An arginine sits in a loop of the target, a DUF2249 domain-containing protein from Pseudomonadota. It shares the site with a run of prolines, a hydrophobic valine and leucine, and a helix bearing glutamates. The binder is a nanobody, numbered sequentially along its chain rather than by an antibody scheme.

Target sequence: MAPAWLEDGIAHIDVRSLPPPEPLVAILRRIRELRTGDSLIVHHNRVPVLLFPELAEIGWEAEQIPAPAGEVRLLLRAAP

Starting nanobody: QWQLVESGGGLVQAGGSLRLSCTASGFDLEFLAVAWYRQTAGNEREWVAFIRRDGSTLYAKSVKGRFTISRDNAKNTVYLQMNSLKPEDTAVYYCATELYDPRTGRYFDYWGQGTPVTVSS

Predicted structure:
């Protein structure tokens, strides 16, 4: 299982240890656990080219945000 | 070795059509999801169309109803049929997929070189 937690009321998931397609599955599963209006911060080791279309299918979008070297962080939220 | 090559771009009048091709060499697209992205000058690449391994498709809101992605496994090629083109569709179009490198044990994004599309009014 990918580590998942709350930090300052914001949901996080770390998928860096998972082989594909498990990062995508874990992210989408985590989203289904969230309340309306919640955001999700994803900790990844690359920008996942296949994630963006899948997010759009469920009415979500992602934005890359600052992260430590060697990490990619994405802020996921429902699209306006 | 591995190649992913887009073709079919060019200059077209608004309202016209183009068909882009994304052909792979050195690996098979049949078992891979493939996305088309586009990039305008000074902006990040944005996805426009996506075909899953099972053949199901998704489209960005801005192109839905006008663009169609399809796959021809015999030619190892994914297509983007672009109809009713608008000047705002002007961009460099890239196909991309996710590949596994058994030497490193890692997955990585693999992009073509891009094919430019210009839609004039």
């Amino acid at each position: 299982m990918a580590p998942a937690w709350l930090e300052d009321g914001i949901a996080h998931i770390d998928v860096r240890s998972l082989p594909p397609p498990e990062p995508l599955v874990a992210i989408l599963r985590r989203i289904r656990e969230l309340r309306t209006g919640d955001s999700l911060i994803v900790h990844h080791n690359r920008v996942p080219v296949l994630l963006f279309p899948e997010l759009a299918e469920i009415g979500w979008e992602a934005e890359q945000i600052p992260a430590p070297a060697g990490e990619v962080r994405l802020l996921l939220r429902a699209a306006p | 070795q591995w190649q992913l090559v887009e073709s079919g771009g060019g200059l077209v009048q608004a309202g016209g059509s183009l068909r882009l091709s994304c052909t792979a060499s050195g690996f098979d697209l049949e078992f891979l999801a493939v996305a088309w992205y586009r990039q305008t000058a000074g902006n990040e690449r944005e996805w426009v169309a996506f075909i899953r391994r099972d053949g199901s498709t998704l489209y960005a809101k801005s192109v839905k109803g006008r663009f169609t992605i399809s796959r021809d496994n015999a030619k190892n090629t994914v297509y983007l049929q672009m109809n009713s083109l608008k000047p705002e569709d002007t961009a460099v179009y890239y196909c991309a997929t996710e590949l596994y490198d058994p030497r490193t044990g890692r997955y990585f994004d693999y992009w073509g070189q891009g094919t430019p599309v210009t839609v004039s009014s």

All structures and effects here come from computational predictions of the interface, not from measurements. Each variant changes the running best, initially the starting nanobody, and its substitutions carry forward only if predicted binding is improved.

## A33M

Problem: Binder A33 in CDR1 rests against target L50. What does A33M do?

Solution: Predicted binding is reduced. The variant cannot be placed reliably on the target, perhaps because methionine needs more room than alanine.

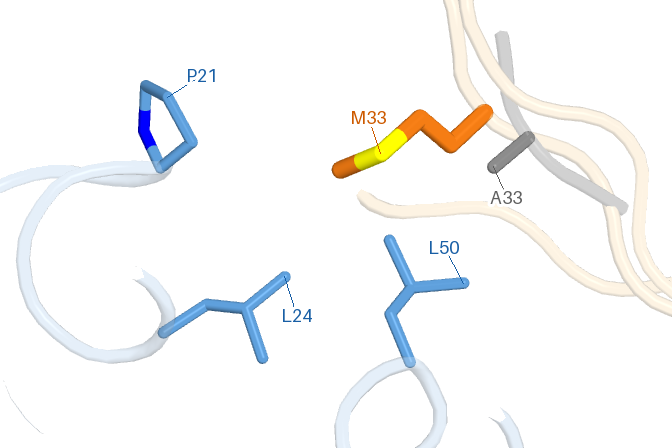
A33M is shown near target P21, L24 and L50, with the old side chain gray, the new one orange and target residues blue. Only one of the repeated predictions is pictured each time, with dashes for its possible hydrogen bonds; some don't hold up in repeat predictions, and the text doesn't count them.

## F50V and E98W

Problem: Binder F50 in CDR2 contacts target L50, P53 and E54. Binder E98 in CDR3 touches target P20 and L50 and forms a salt bridge with R46. What follows from F50V with E98W?

Solution: The pair reduces predicted binding and leaves the docking uncertain. Either the lost phenyl ring or the exchange of charge for bulk could be responsible.

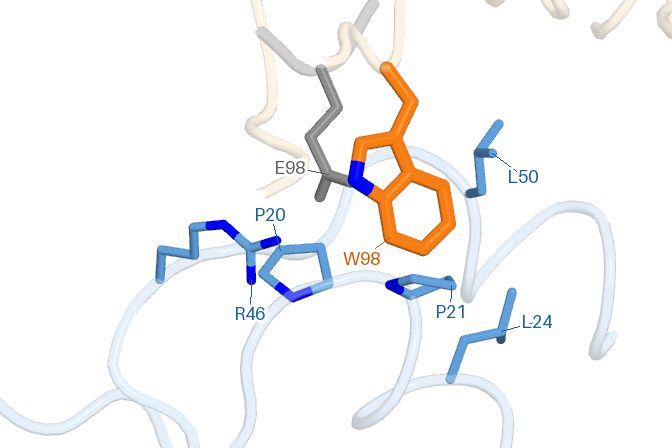
E98W is shown with target P20, R46 and L50.

## R52H

Problem: Binder R52 in CDR2 lies against target E54 in a salt bridge. How does R52H fare?

Solution: Predicted binding is reduced, and no dependable complex emerges. Histidine, shorter and mostly neutral, probably cannot maintain the charge pair.

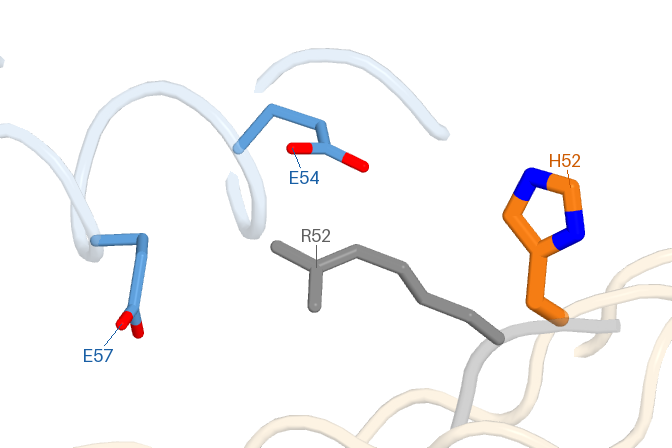
R52H is shown beside target E54 and E57.

## R52E and E98A

Problem: Binder R52 and E98 pair with target E54 and R46, respectively. What happens with R52E and E98A?

Solution: Together they reduce predicted binding. The new contacts are uncertain, but neither replacement can form the original salt bridge, and glutamate may repel target E54.

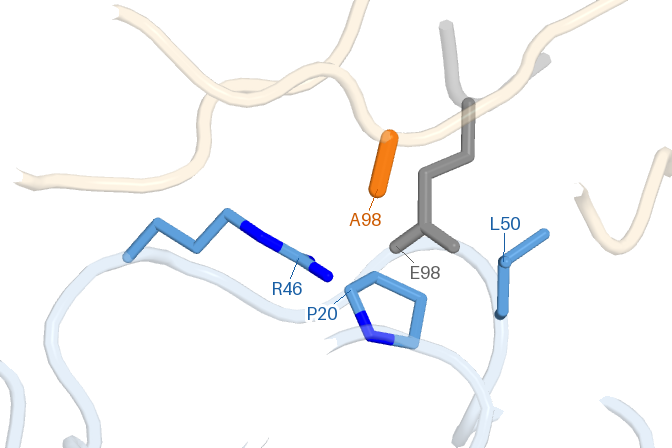
E98A is shown with target P20, R46 and L50.

## E98M and D109W

Problem: Binder E98 and D109 both form salt bridges with target R46. D109 also touches target V49 and hydrogen-bonds to its backbone. What do E98M and D109W do?

Solution: Predicted binding is reduced, with the binder's placement unresolved. Removing both acids may leave target R46 without a partner, though tryptophan's bulk could also matter.

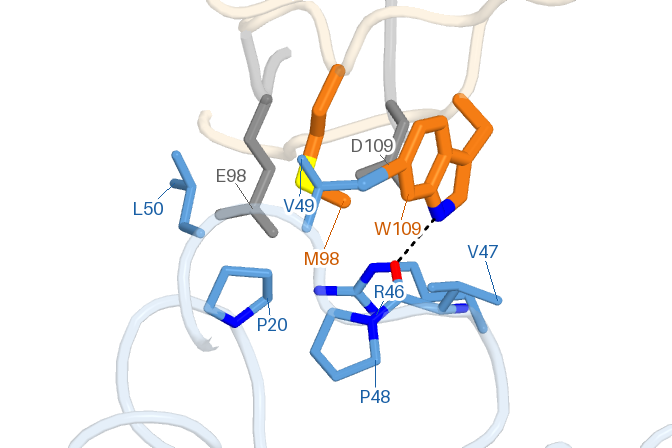
D109W and E98M are shown near target R46, V49 and L50.

## L58W and F108Y

Problem: Binder L58 in CDR2 meets target P53 and E57, while binder F108 in CDR3 grazes target R46. How does L58W with F108Y compare?

Solution: This variant has reduced predicted binding and no trustworthy docking. Tryptophan may crowd the helix, but the two effects are not separated.

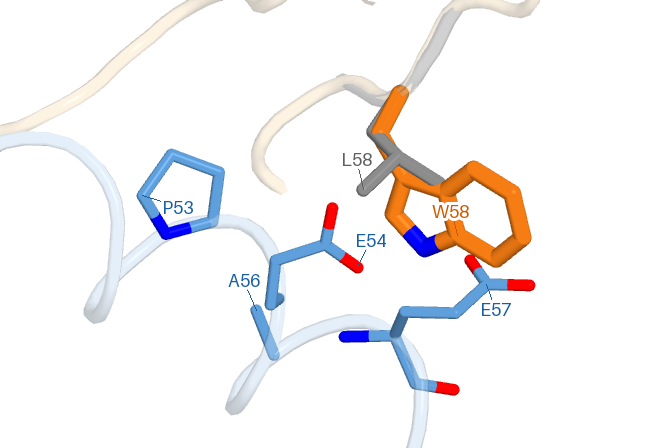
L58W is overlaid on the earlier design's pose, near target P53, E54, A56 and E57.

## A33Y

Problem: Binder A33 offers target L50 a methyl group. What comes of the aromatic substitution A33Y?

Solution: Predicted binding is reduced, and the interface is poorly defined. As with methionine, excess size is a plausible cause.

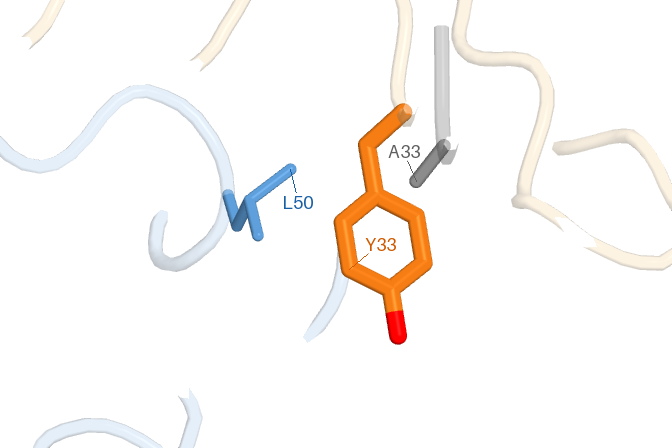
A33Y is shown beside target L50.

## R52N

Problem: R52N puts a small amide where the binder pairs with target E54. What is the effect?

Solution: Asparagine reduces predicted binding. Its contacts cannot be established, but it probably lacks the reach and charge this glutamate favors.

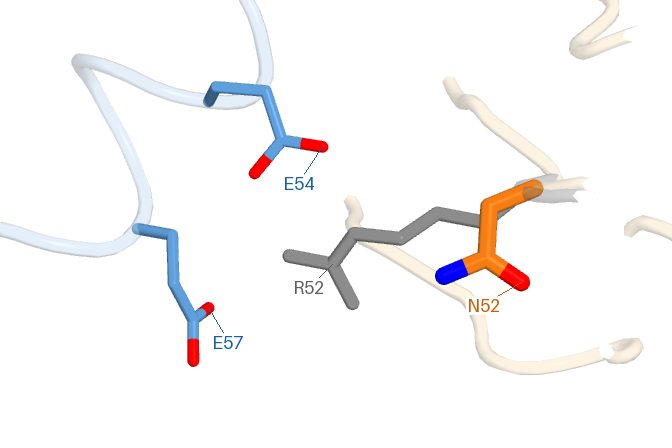
R52N is overlaid on the earlier design's pose, beside target E54 and E57.

## R52Y

Problem: Binder R52 also presses its side chain against target E54. What happens when R52Y supplies a ring?

Solution: Predicted binding is reduced, without a clear bound arrangement. Bulk and a hydroxyl apparently do not replace a positive charge.

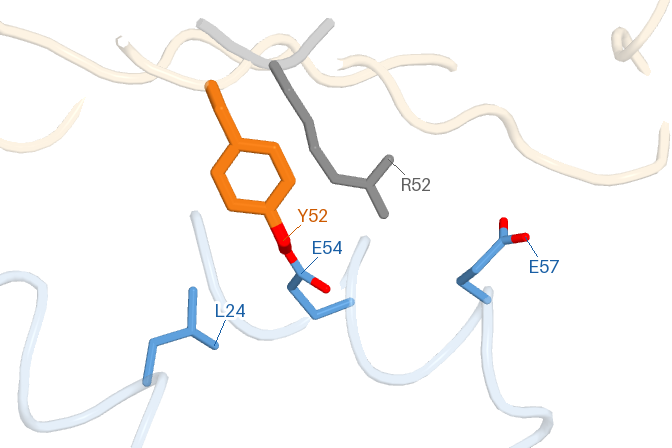
R52Y is shown with target L24, E54 and E57.

## A33V

Problem: A33V modestly enlarges a binder side chain that touches target L50. How does it fare?

Solution: Valine also reduces predicted binding and leaves the placement in doubt. All three larger replacements fall behind alanine, suggesting limited space.

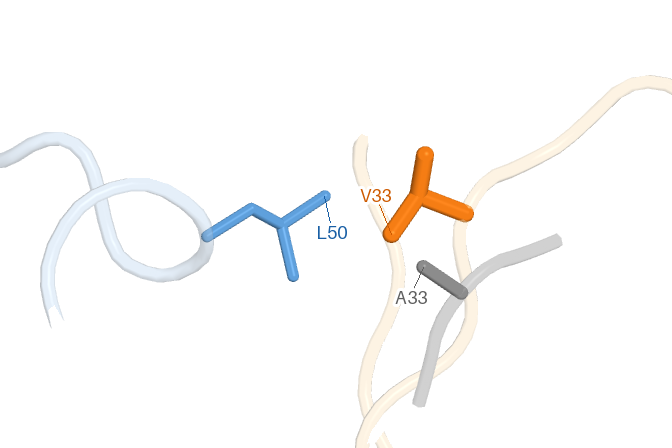
A33V is shown next to target L50.

## L58K and E98Q

Problem: Binder L58 touches target P53 and E57, and binder E98 pairs with target R46. What results from L58K with E98Q?

Solution: Predicted binding is reduced, and the geometry is unsettled. Any attraction between lysine and target E57 may be outweighed by losing leucine's packing or glutamate's charge.

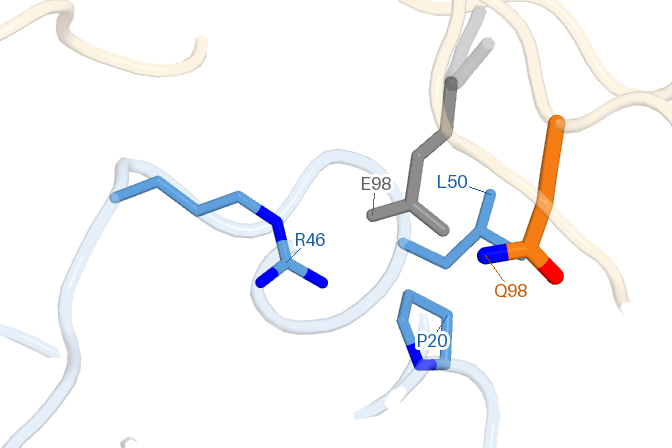
E98Q is shown with target P20, R46 and L50.

## L58F

Problem: L58F keeps the binder hydrophobic where it meets target P53 and E57. What does the change of shape do?

Solution: It reduces predicted binding. No reliable contacts emerge, but a rigid ring may fit this helix less well than leucine.

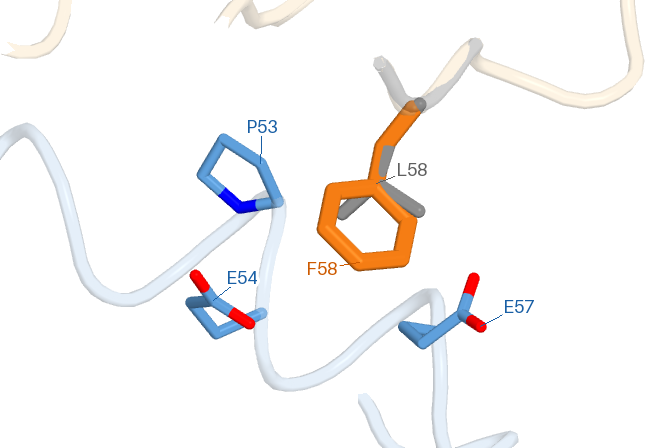
L58F is overlaid on the earlier design's pose, near target P53, E54 and E57.

## R52Q and Y107E

Problem: Binder R52 pairs with target E54, and binder Y107 in CDR3 leans on target P20. What do R52Q and Y107E do?

Solution: Predicted binding is reduced, with no convincing docked structure. Losing arginine could suffice, and glutamate may also suit the proline surface poorly.

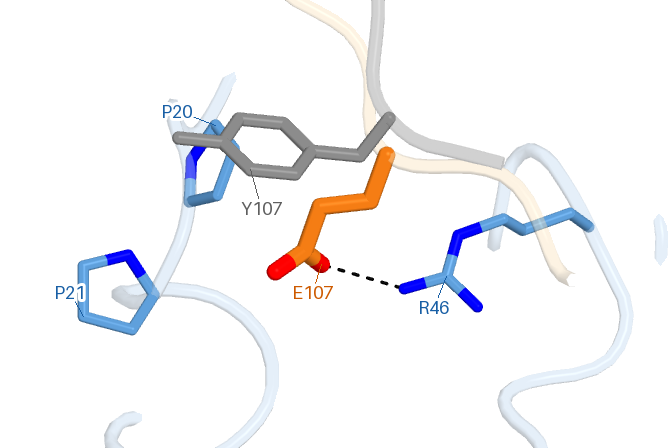
Y107E is shown near target P20, P21 and R46.

## A96M

Problem: Binder A96 in CDR3 only brushes target V49. How does the longer side chain of A96M fare?

Solution: Methionine reduces predicted binding. The complex is too uncertain to show why, although crowding at the base of CDR3 is possible.

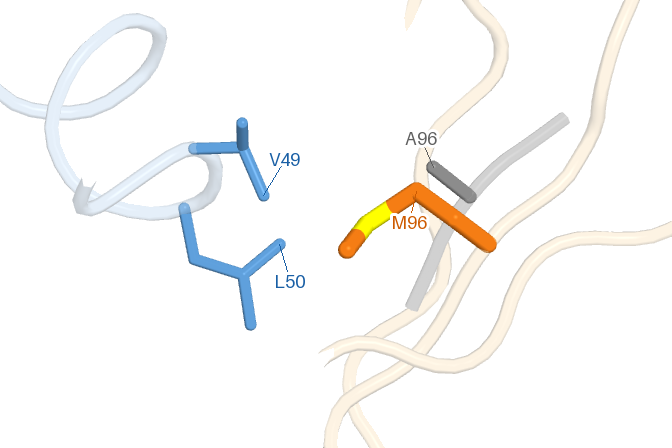
A96M is shown beside target V49 and L50.

## F50Y and R52Q

Problem: Binder F50 covers target L50, P53 and E54, and binder R52 pairs with that same glutamate. What follows from F50Y with R52Q?

Solution: Predicted binding is reduced, and the binder's orientation is unclear. This fits the other losses of arginine, so the added hydroxyl cannot be judged separately.

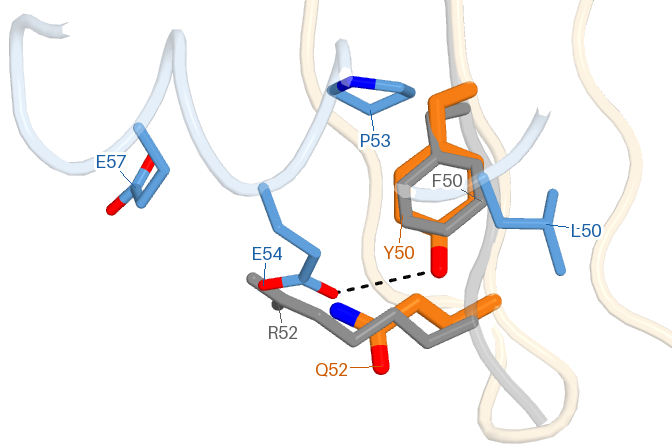
F50Y and R52Q are shown with target L50, P53, E54 and E57.

## D109N

Problem: Binder D109 in CDR3 has a salt bridge to target R46, and it meets target V49 through packing and a hydrogen bond to the backbone. What does D109N do?

Solution: Predicted binding is greatly improved, and this variant becomes the running best. N109 still touches target V49, but gives up the salt bridge and hydrogen-bonds to the backbone of target V47 instead. Binder E98 also stops packing against target R46. Unlike aspartate, asparagine can donate a hydrogen bond, and its neutral amide is probably easier to bury beside valine.

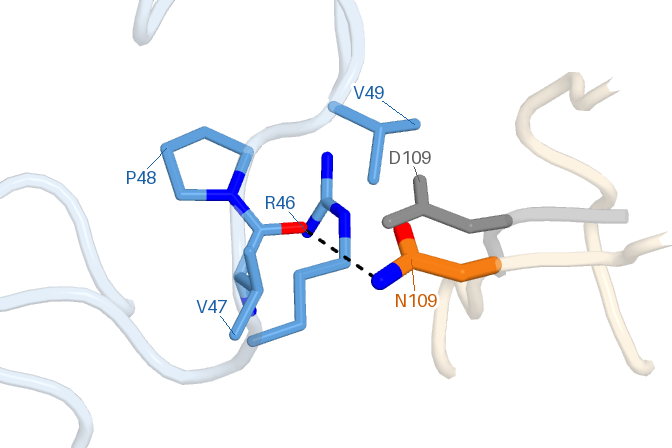
D109N is shown with target R46, V47, P48 and V49.

## Y107G and F108Y

Problem: In the running best, binder Y107 lies against target P19 and P20, while binder F108 skims target R46. What happens with Y107G and F108Y?

Solution: The pair improves predicted binding by a large margin and joins D109N in the running best. The backbone of G107 hydrogen-bonds to target N45 and R46, and binder Y100 takes over the contacts with target P19 and P20. Y108 remains at the fringe of target R46. Glycine's flexibility may let CDR3 settle differently, but neither substitution is tested alone.

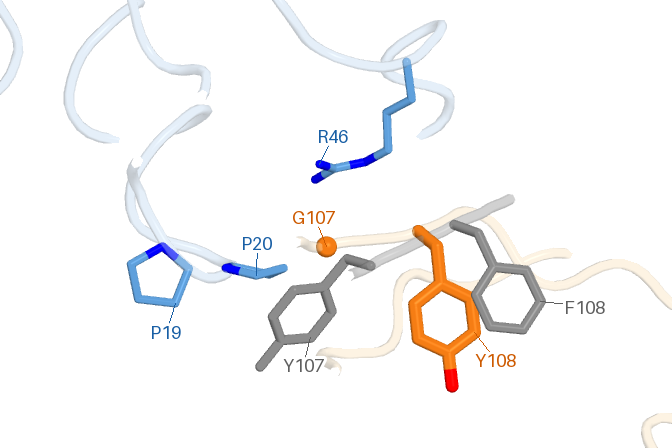
Y107G and F108Y are shown near target P19, P20 and R46.

## A96V and T97F

Problem: Binder A96 now lightly touches target V49 and L50, and binder T97 grazes target L50. How does A96V with T97F compare?

Solution: Predicted binding is essentially unchanged, so neither substitution is kept. V96 packs against target V49, F97 has no consistent target contact, and binder W47 loses contact with target A56. The gain and losses may cancel.

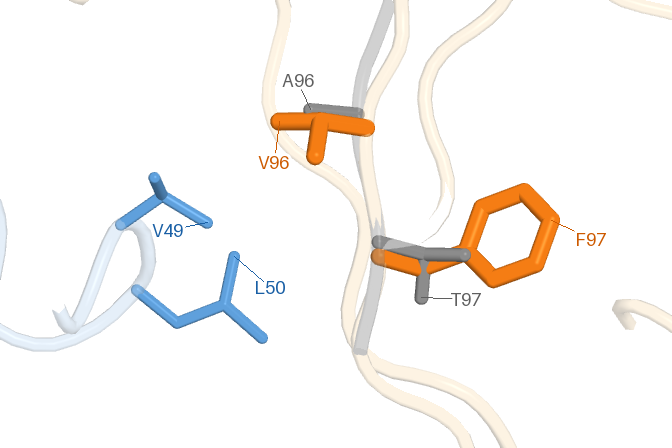
A96V and T97F are shown beside target V49 and L50.

## The resulting design

The overall best carries Y107G, F108Y and D109N. Its predicted binding is greatly improved over the start, and its interface is modelled with confidence.

Final sequence: QWQLVESGGGLVQAGGSLRLSCTASGFDLEFLAVAWYRQTAGNEREWVAFIRRDGSTLYAKSVKGRFTISRDNAKNTVYLQMNSLKPEDTAVYYCATELYDPRTGRGYNYWGQGTPVTVSS

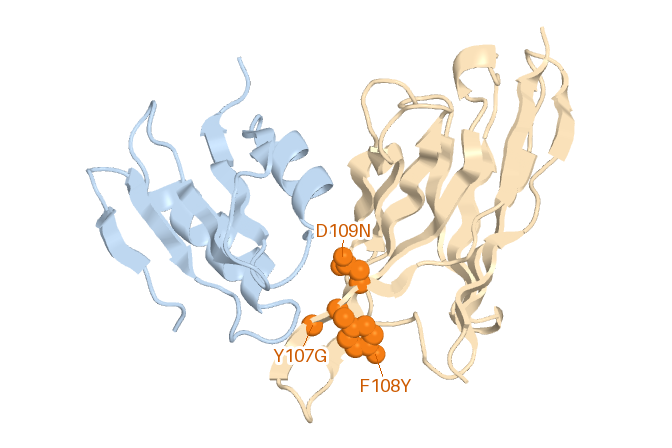
The whole final complex is shown with the target pale blue, the binder pale orange and side chains that differ from the start as orange spheres.

## What does this target want from a binder?

The predictions favor hydrophobic packing supported by two salt bridges. Binder framework residues Y37 and W111 meet target V49, with Y37 also hydrogen-bonding to its backbone, while binder W47 covers target F52, P53 and A56. These three aromatics are never varied. Binder F50 and L58 lie along the target helix, and binder Y100 and R53 cover the target prolines P19 to P21.

For charge, the predictions favor binder R52 opposite target E54 and binder E98 opposite target R46. The evidence is firmer for R52, since E98 is only changed alongside other residues. Along the target loop from N45 to V49, they favor hydrogen bonding through a neutral amide at binder position 109 and the backbone of glycine at 107, the latter tested together with Y108.

They argue against replacing binder R52, enlarging A33, putting a ring at binder position 58 or methionine at 96, and keeping an acid at 109, even though that acid forms a salt bridge.